# Side-chain changes in a minibinder against a DUF1508 protein

The binder covered a surface of a DUF1508 domain-containing protein from Sediminicola that combined the N-terminal strands, one face of a helix and the C-terminal tail. Hydrophobic side chains on this surface were accompanied by lysines and glutamates. All structures and effects on binding described here were computed with a model, and none was measured.

Target sequence: MIEIKKYNENVYRFRVTASTGHAILESIDFSNMEDIKNSVTELQASLNERKVFERRTDHSGKFIFQLKNKDGQLIGSSLPYSSEAGMENGIKNLKTYFDTISMFPEL

Starting design, a helical minibinder of 88 residues: NEEEEEDLERYELLGEALNEGDRELFAFALSIYIAGVARNPRRLFRMIRFAIRKGVSARFLIRIFRRNLSPRQMREVRRIIRYVLRNQ

The two are predicted to dock like this:
């Protein structure tokens, strides 16, 4: 599920957590909740149409993915995975969550 | 406890959206939290009561909840809303 965390007056993040409670993705810092809403909304509309996931390996051989918006700007990063299959399952779970939640009421 | 602390933080964030008068921001923030509380009748009740006490209309709440809940869950939401409105 997605959680919004406020760290101080101008520092907010969103996190996506697994059913076990551990974080799958943590966002960059945002100044307010409106910027989080706009970022999440844009991602929800684009997750299946564009390469918004950048897959990387670190020096130790761990796998991470980065979530980027349509302009290529970093939105958030995954925790390290010990396998490529684990990372790909994390990406799949993230997409499924965004596909199943309606974040906009009809007007 | 940890559940109560999480809910208090959520209420603060919902209150920020309401203070800004931004219906879309409130709907977004509420939609994120519905999944976390919908399975717990006491947490669901407290969240609905918080929103109604802050002046959110029952009609608006139902529109947001309906998009995120099953018809069975919506029967409970409607029952809670009626109870809260009757007991203001």
């Amino acid at each position: 599920m997605i959680e919004i965390k406020k760290y101080n007056e101008n520092v907010y993040r969103f996190r996506v957590t697994a059913s076990t409670g551990h974080a799958i993705l943590e966002s960059i810092d945002f100044s307010n909740m409106e910027d989080i809403k706009n970022s999440v909304t844009e991602l929800q509309a684009s997750l299946n149409e564009r390469k918004v996931f950048e897959r990387r390996t670190d020096h130790s051989g761990k796998f991470i993915f980065q979530l980027k918006n349509k302009d290529g700007q970093l939105i958030g990063s995954s925790l390290p995975y010990s396998s490529e299959a684990g990372m790909e399952n994390g990406i799949k779970n993230l997409k499924t969550y965004f596909d199943t939640i309606s974040m906009f009421p009809e007007l | 406890n940890e559940e109560e602390e999480e809910d208090l933080e959520r209420y603060e964030l919902l209150g920020e959206a309401l203070n800004e008068g931004d219906r879309e921001l409130f709907a977004f923030a509420l939609s994120i939290y519905i999944a976390g509380v919908a399975r717990n009748p006491r947490r669901l009740f407290r969240m609905i009561r918080f929103a109604i006490r802050k002046g959110v209309s029952a009609r608006f709440l139902i529109r947001i909840f309906r998009r995120n809940l099953s018809p069975r869950q919506m029967r409970e939401v409607r029952r809670i809303i009626r109870y809260v409105l009757r007991n203001q």

At the start, Leu13 on binder helix 1 and Leu25, Phe28 and Ile32 on helix 2 lay against a patch that included target Ile2, Ile4, Met33, Ile36 and Val40. Binder Glu9, Arg10, Glu16 and Glu24 formed salt bridges with target Lys5, Glu3, Lys6 and Lys37, respectively, while binder Arg67 on helix 4 reached the target's tail. Each variant was made from the best design so far, called the working design.

1. With S31N and A35Q on helix 2, computed binding went up. Binder Ser31 had only grazed target Ser102, whereas the longer Asn31 hydrogen-bonded to its backbone, as binder Ala35's replacement, Gln35, did to target Tyr97. The glutamine also rested on target Ile101, where alanine had made no lasting contact. The amides probably helped secure the target's C-terminal region, though their contributions were not separated. Both were carried forward.

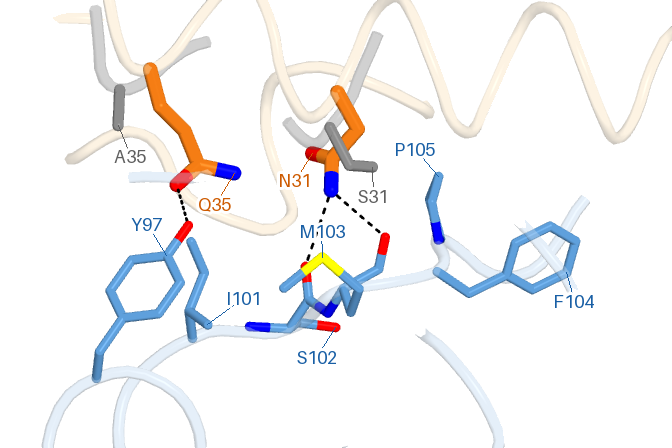
S31N and A35Q, with old side chains in gray, new ones in orange, and target residues including Tyr97, Ile101 and Ser102 in blue. Each close-up shows one of several predicted models, with close polar atoms joined by dashes; the text goes by what most predictions agree on, which may be fewer bonds.

2. The variant carrying E16S and L25E scored far below the working design and was dropped. Binder Glu16 had paired with target Lys6 and hydrogen-bonded to target Tyr12, and binder Leu25 had covered target Met33 and Lys37. No reliable bound arrangement emerged. Shortening the polar side chain, placing a charge against methionine, or both could have been responsible.

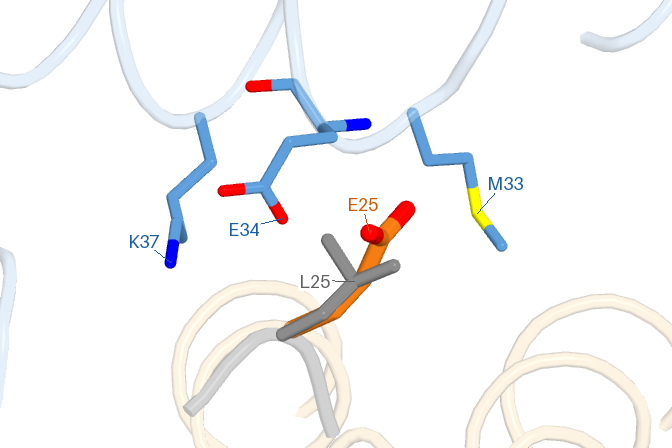
L25E near target Met33, Glu34 and Lys37, with the variant laid onto the earlier design's pose.

3. Combining R10Q, R23P, E24S and G36Q gave a variant expected to be a stronger binder, and it became the working design. Binder Gln10 hydrogen-bonded to the backbone of target Ile4, whereas Arg10 had by then only skimmed target Met1 and Glu3. Binder Gln36 leaned on target Met1, which glycine had hardly reached. Binder Ser24 gave up the salt bridge to target Lys37, and binder Pro23 just brushed target Leu107. The new contacts may have outweighed the lost charge pair.

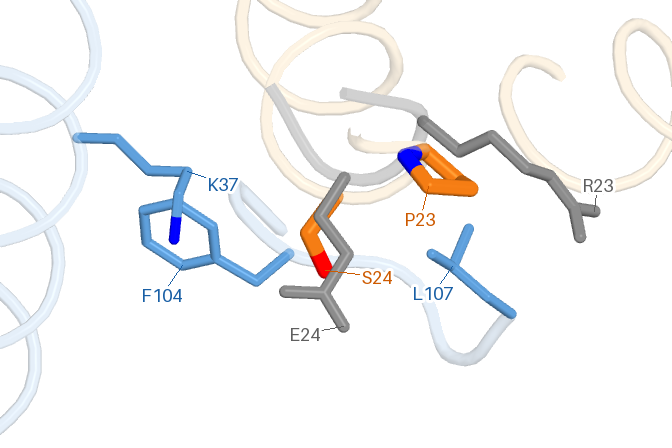
E24S and R23P with target Lys37, Phe104 and Leu107.

4. L25E and Q36V together sent computed binding sharply down, and neither was kept. Binder Leu25 had lain against target Met33 and Lys37, and binder Gln36 against target Met1, but the variant could not be placed with confidence. Both variants containing Glu25 had now fared badly, suggesting that a carboxylate was unwelcome beside target Met33 and Glu34 despite the nearby lysine. Neither tested it alone.

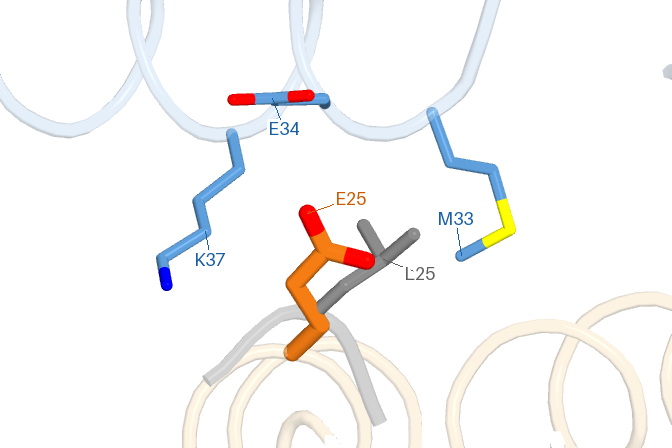
L25E with target Met33, Glu34 and Lys37.

5. After L13F and P23T, the design was expected to be a much weaker binder and was set aside. Binder Leu13 had nestled among target Ile4, Lys6, Tyr12 and Met33, while binder Pro23 was peripheral. The model found no convincing complex. An aromatic ring may have been too bulky for the leucine's site, although an effect of replacing proline at the start of helix 2 could not be excluded.

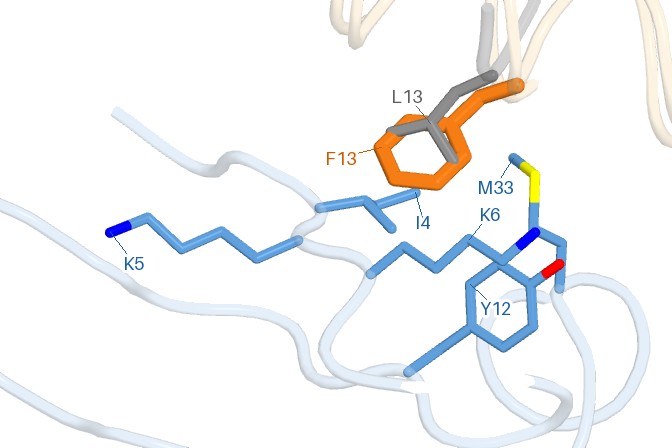
L13F among target Ile4, Lys5, Lys6, Tyr12 and Met33.

6. The pair E9T and F28N scored far below the working design, which was retained. Binder Glu9 had formed a salt bridge with target Lys5, and the ring of binder Phe28 had spanned target Ile4, Ile36, Lys37, Val40 and Phe104. The variant's position was left uncertain. A small polar amide was probably a poor substitute on so hydrophobic a surface, and losing the salt bridge may have added to the cost.

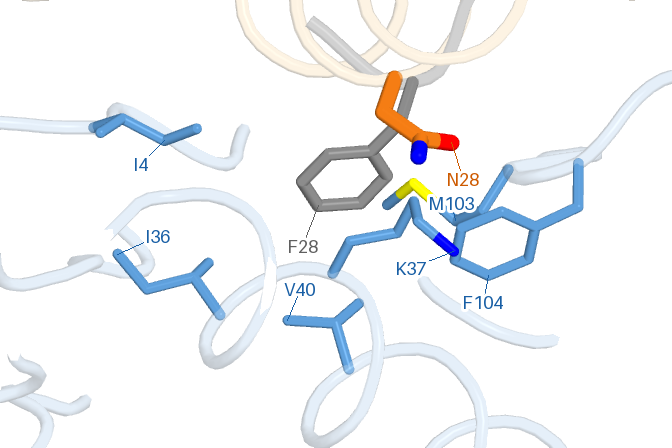
F28N near target Ile4, Ile36, Val40 and Phe104, with the variant laid onto the earlier design's pose.

7. On its own, the reversion Q10R lowered computed binding. Binder Gln10 had hydrogen-bonded to the backbone of target Ile4, and arginine found no stable partner. This suggested that R10Q had contributed to the gain in variant 3, plausibly because an amide suited the exposed backbone of a strand. Gln10 stayed.

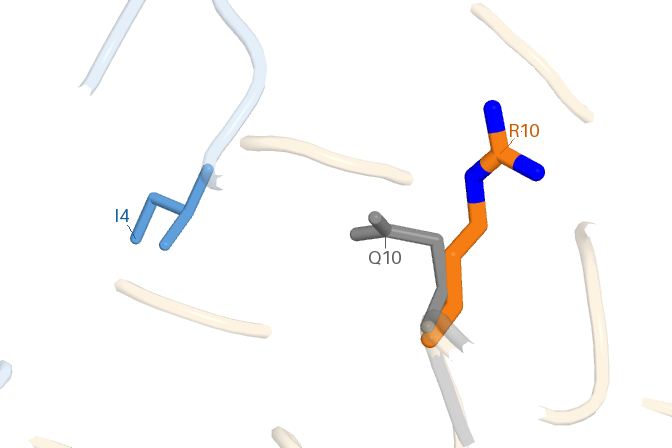
Q10R beside target Ile4.

8. A variant with L13V, F28R, I32H and I64T scored below the working design and was discarded. Binder Leu13, Phe28 and Ile32 had converged around target Ile4, and binder Ile64 had rested on target Pro105. The binder now adopted a different pose, in which none of the new side chains consistently touched the target. Losing so much hydrophobic surface likely undid the original fit, but no single change could be blamed.

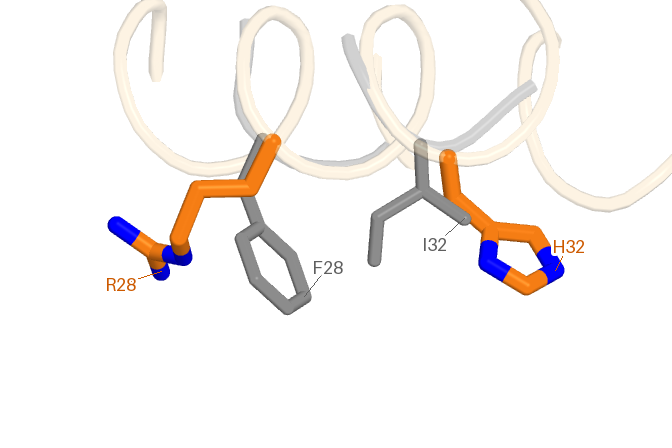
F28R and I32H, with the old binder laid onto the new pose.

9. Under the single change I32L, computed binding went up, and the variant became the working design. Binder Leu32 covered target Ile2 and Ile4 just as isoleucine had, while binder Gln36 gained contact with target Glu3. The contacts explained little of the gain. Leucine's different branching or greater preference for helices may have helped.

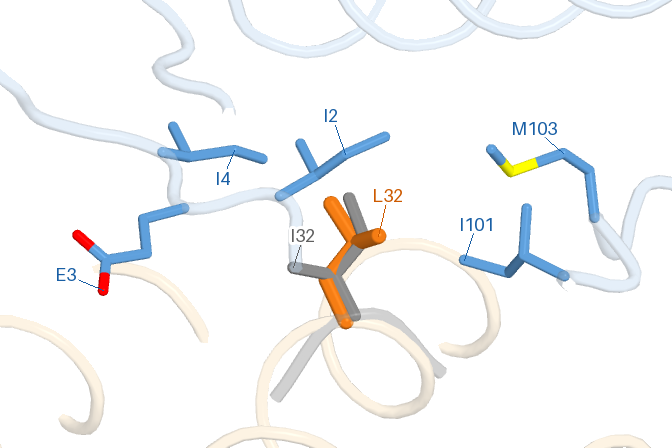
I32L with target Ile2, Glu3, Ile4, Ile101 and Met103.

10. Q10A with E16K was expected to give a far weaker binder and was not adopted. No dependable pose was obtained. Alanine could not reproduce the hydrogen bond from binder Gln10 to target Ile4, and binder Lys16 would have faced target Lys6, turning a salt bridge into likely repulsion. Either change could have contributed.

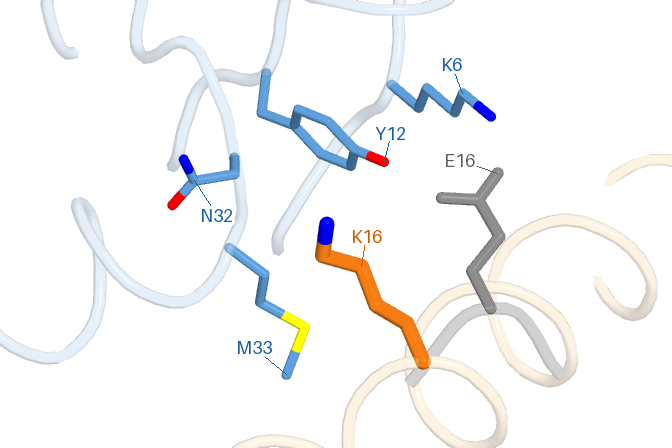
E16K with target Lys6, Tyr12, Asn32 and Met33.

11. The R67K variant scored about level with the working design, which kept its arginine. Binder Arg67 had hydrogen-bonded to target Ser102, whereas lysine lay along target Ser102 and Pro105. That hydrogen bond appeared dispensable when another long, basic side chain filled the space.

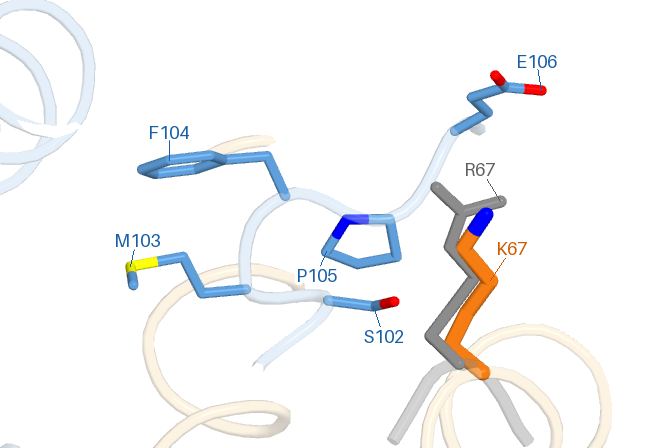
R67K beside target residues Ser102 to Glu106.

12. When A17E, A27K, F60I and N68H were combined, computed binding fell steeply, and all were rejected. Binder Ala17 and Ala27 had lightly touched target Met33 and Leu107, respectively. On helix 4, binder Phe60 had pressed on target Leu107, and binder Asn68 had hydrogen-bonded to the backbone of target Ser102. With no trustworthy complex, the cause remained open: long charged side chains may have crowded the alanine sites, or helix 4 may have lost its hold on the tail.

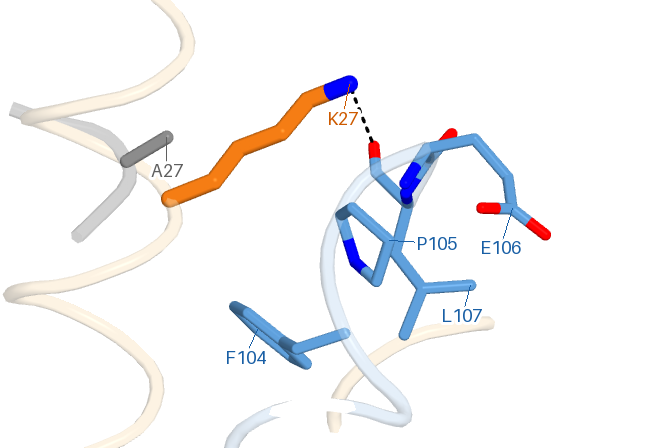
A27K with target Phe104, Pro105, Glu106 and Leu107.

13. Q35R alone scored far below the working design, so glutamine remained. In the working design's model, binder Gln35 had lain on target Ile101 and hydrogen-bonded to target Tyr97, a bond that came and went between designs. Arginine touched target Thr100 instead. Binder Gln10 also lost its bond to the backbone of target Ile4, which binder Tyr33 took up. The larger, charged side chain seemed to disturb the interface beyond its own site.

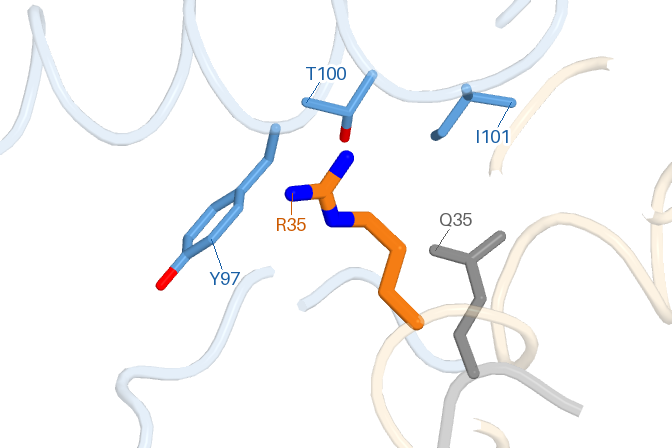
Q35R with target Tyr97, Thr100 and Ile101.

14. With F28V, the design was expected to be a much weaker binder, and the change was dropped. Binder Phe28 had covered target Ile36, Lys37 and Val40, and the valine variant had no well-defined placement. Together with the asparagine and arginine variants, this implied that the site needed both reach and nonpolar character.

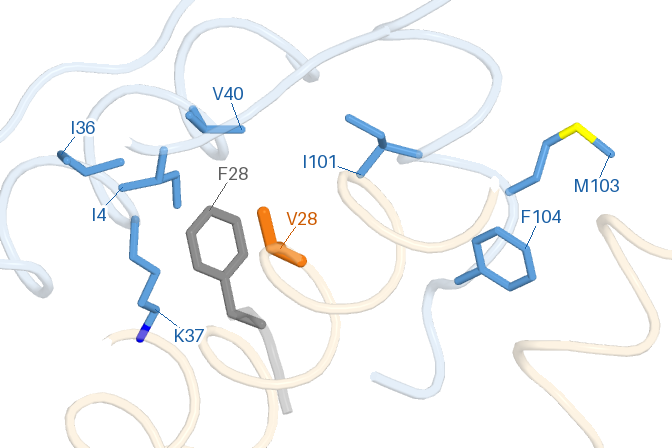
F28V among target residues including Ile4, Ile36, Lys37 and Val40.

15. E20S and I64V raised computed binding, and both entered the working design. Binder position 20 made no persistent target contact before or after. Binder Val64 settled on target Pro105, whereas Ile64 had at this stage only grazed target Leu107. A better fit against the proline ring was plausible, but so was an indirect effect of removing the glutamate.

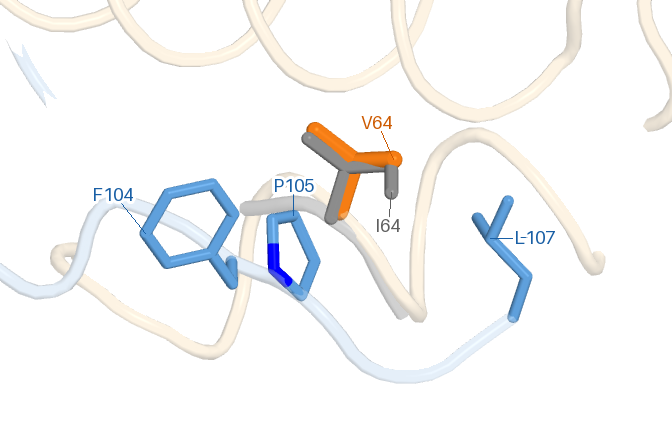
I64V with target Phe104, Pro105 and Leu107.

16. The Q10I variant scored below the working design and was not kept. Binder Ile10 made no lasting target contact, and binder Tyr33 again replaced Gln10 at the backbone of target Ile4. Binder Leu13 also lost contact with target Lys6 and Tyr12. As with arginine, the result pointed to a specific role for the glutamine amide.

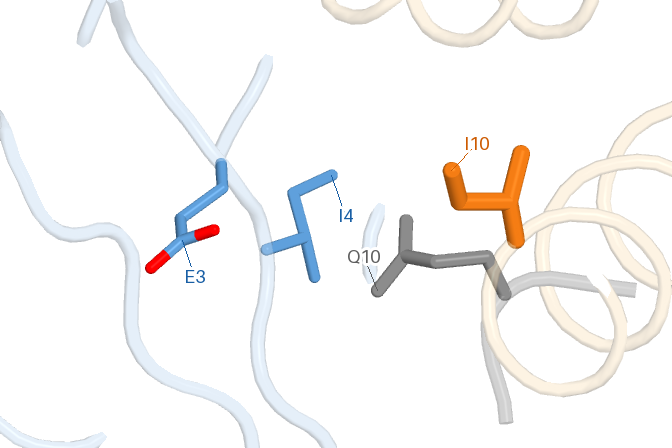
Q10I beside target Glu3 and Ile4.

The best design overall was variant 15, which carried R10Q, E20S, R23P, E24S, S31N, I32L, A35Q, G36Q and I64V. It scored far above the starting design, and its interface was predicted with confidence.

Final sequence: NEEEEEDLEQYELLGEALNSGDPSLFAFALNLYIQQVARNPRRLFRMIRFAIRKGVSARFLIRVFRRNLSPRQMREVRRIIRYVLRNQ

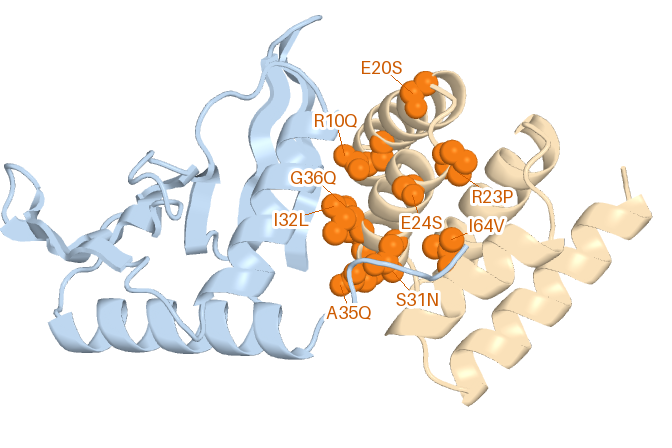
The whole final complex, with the target in pale blue, the binder in pale orange and side chains that differ from the start as orange spheres.

For this target, the predictions favored a hydrophobic center of binder Leu13, Leu25, Phe28 and Leu32 over target Ile2, Ile4, Met33, Ile36 and Val40. Single changes supported a large nonpolar ring at position 28 and leucine at 32, while the evidence for 13 and 25 came from combined changes. Around this center they favored neutral amides: binder Gln10 at the backbone of target Ile4, binder Gln35 on target Ile101 and, less directly supported, binder Asn31 and Asn68 at the backbone of target Ser102. The best design also kept binder Glu16 opposite target Lys6 and Tyr12, and nonpolar binder Phe60 and Val64 against the target's tail, where arginine or lysine served at binder position 67. In the binder, the predictions disfavored a small or polar residue at 28, arginine at 35, and arginine or isoleucine at 10, and probably also an acid at 25, a base at 16 or extra bulk at 13.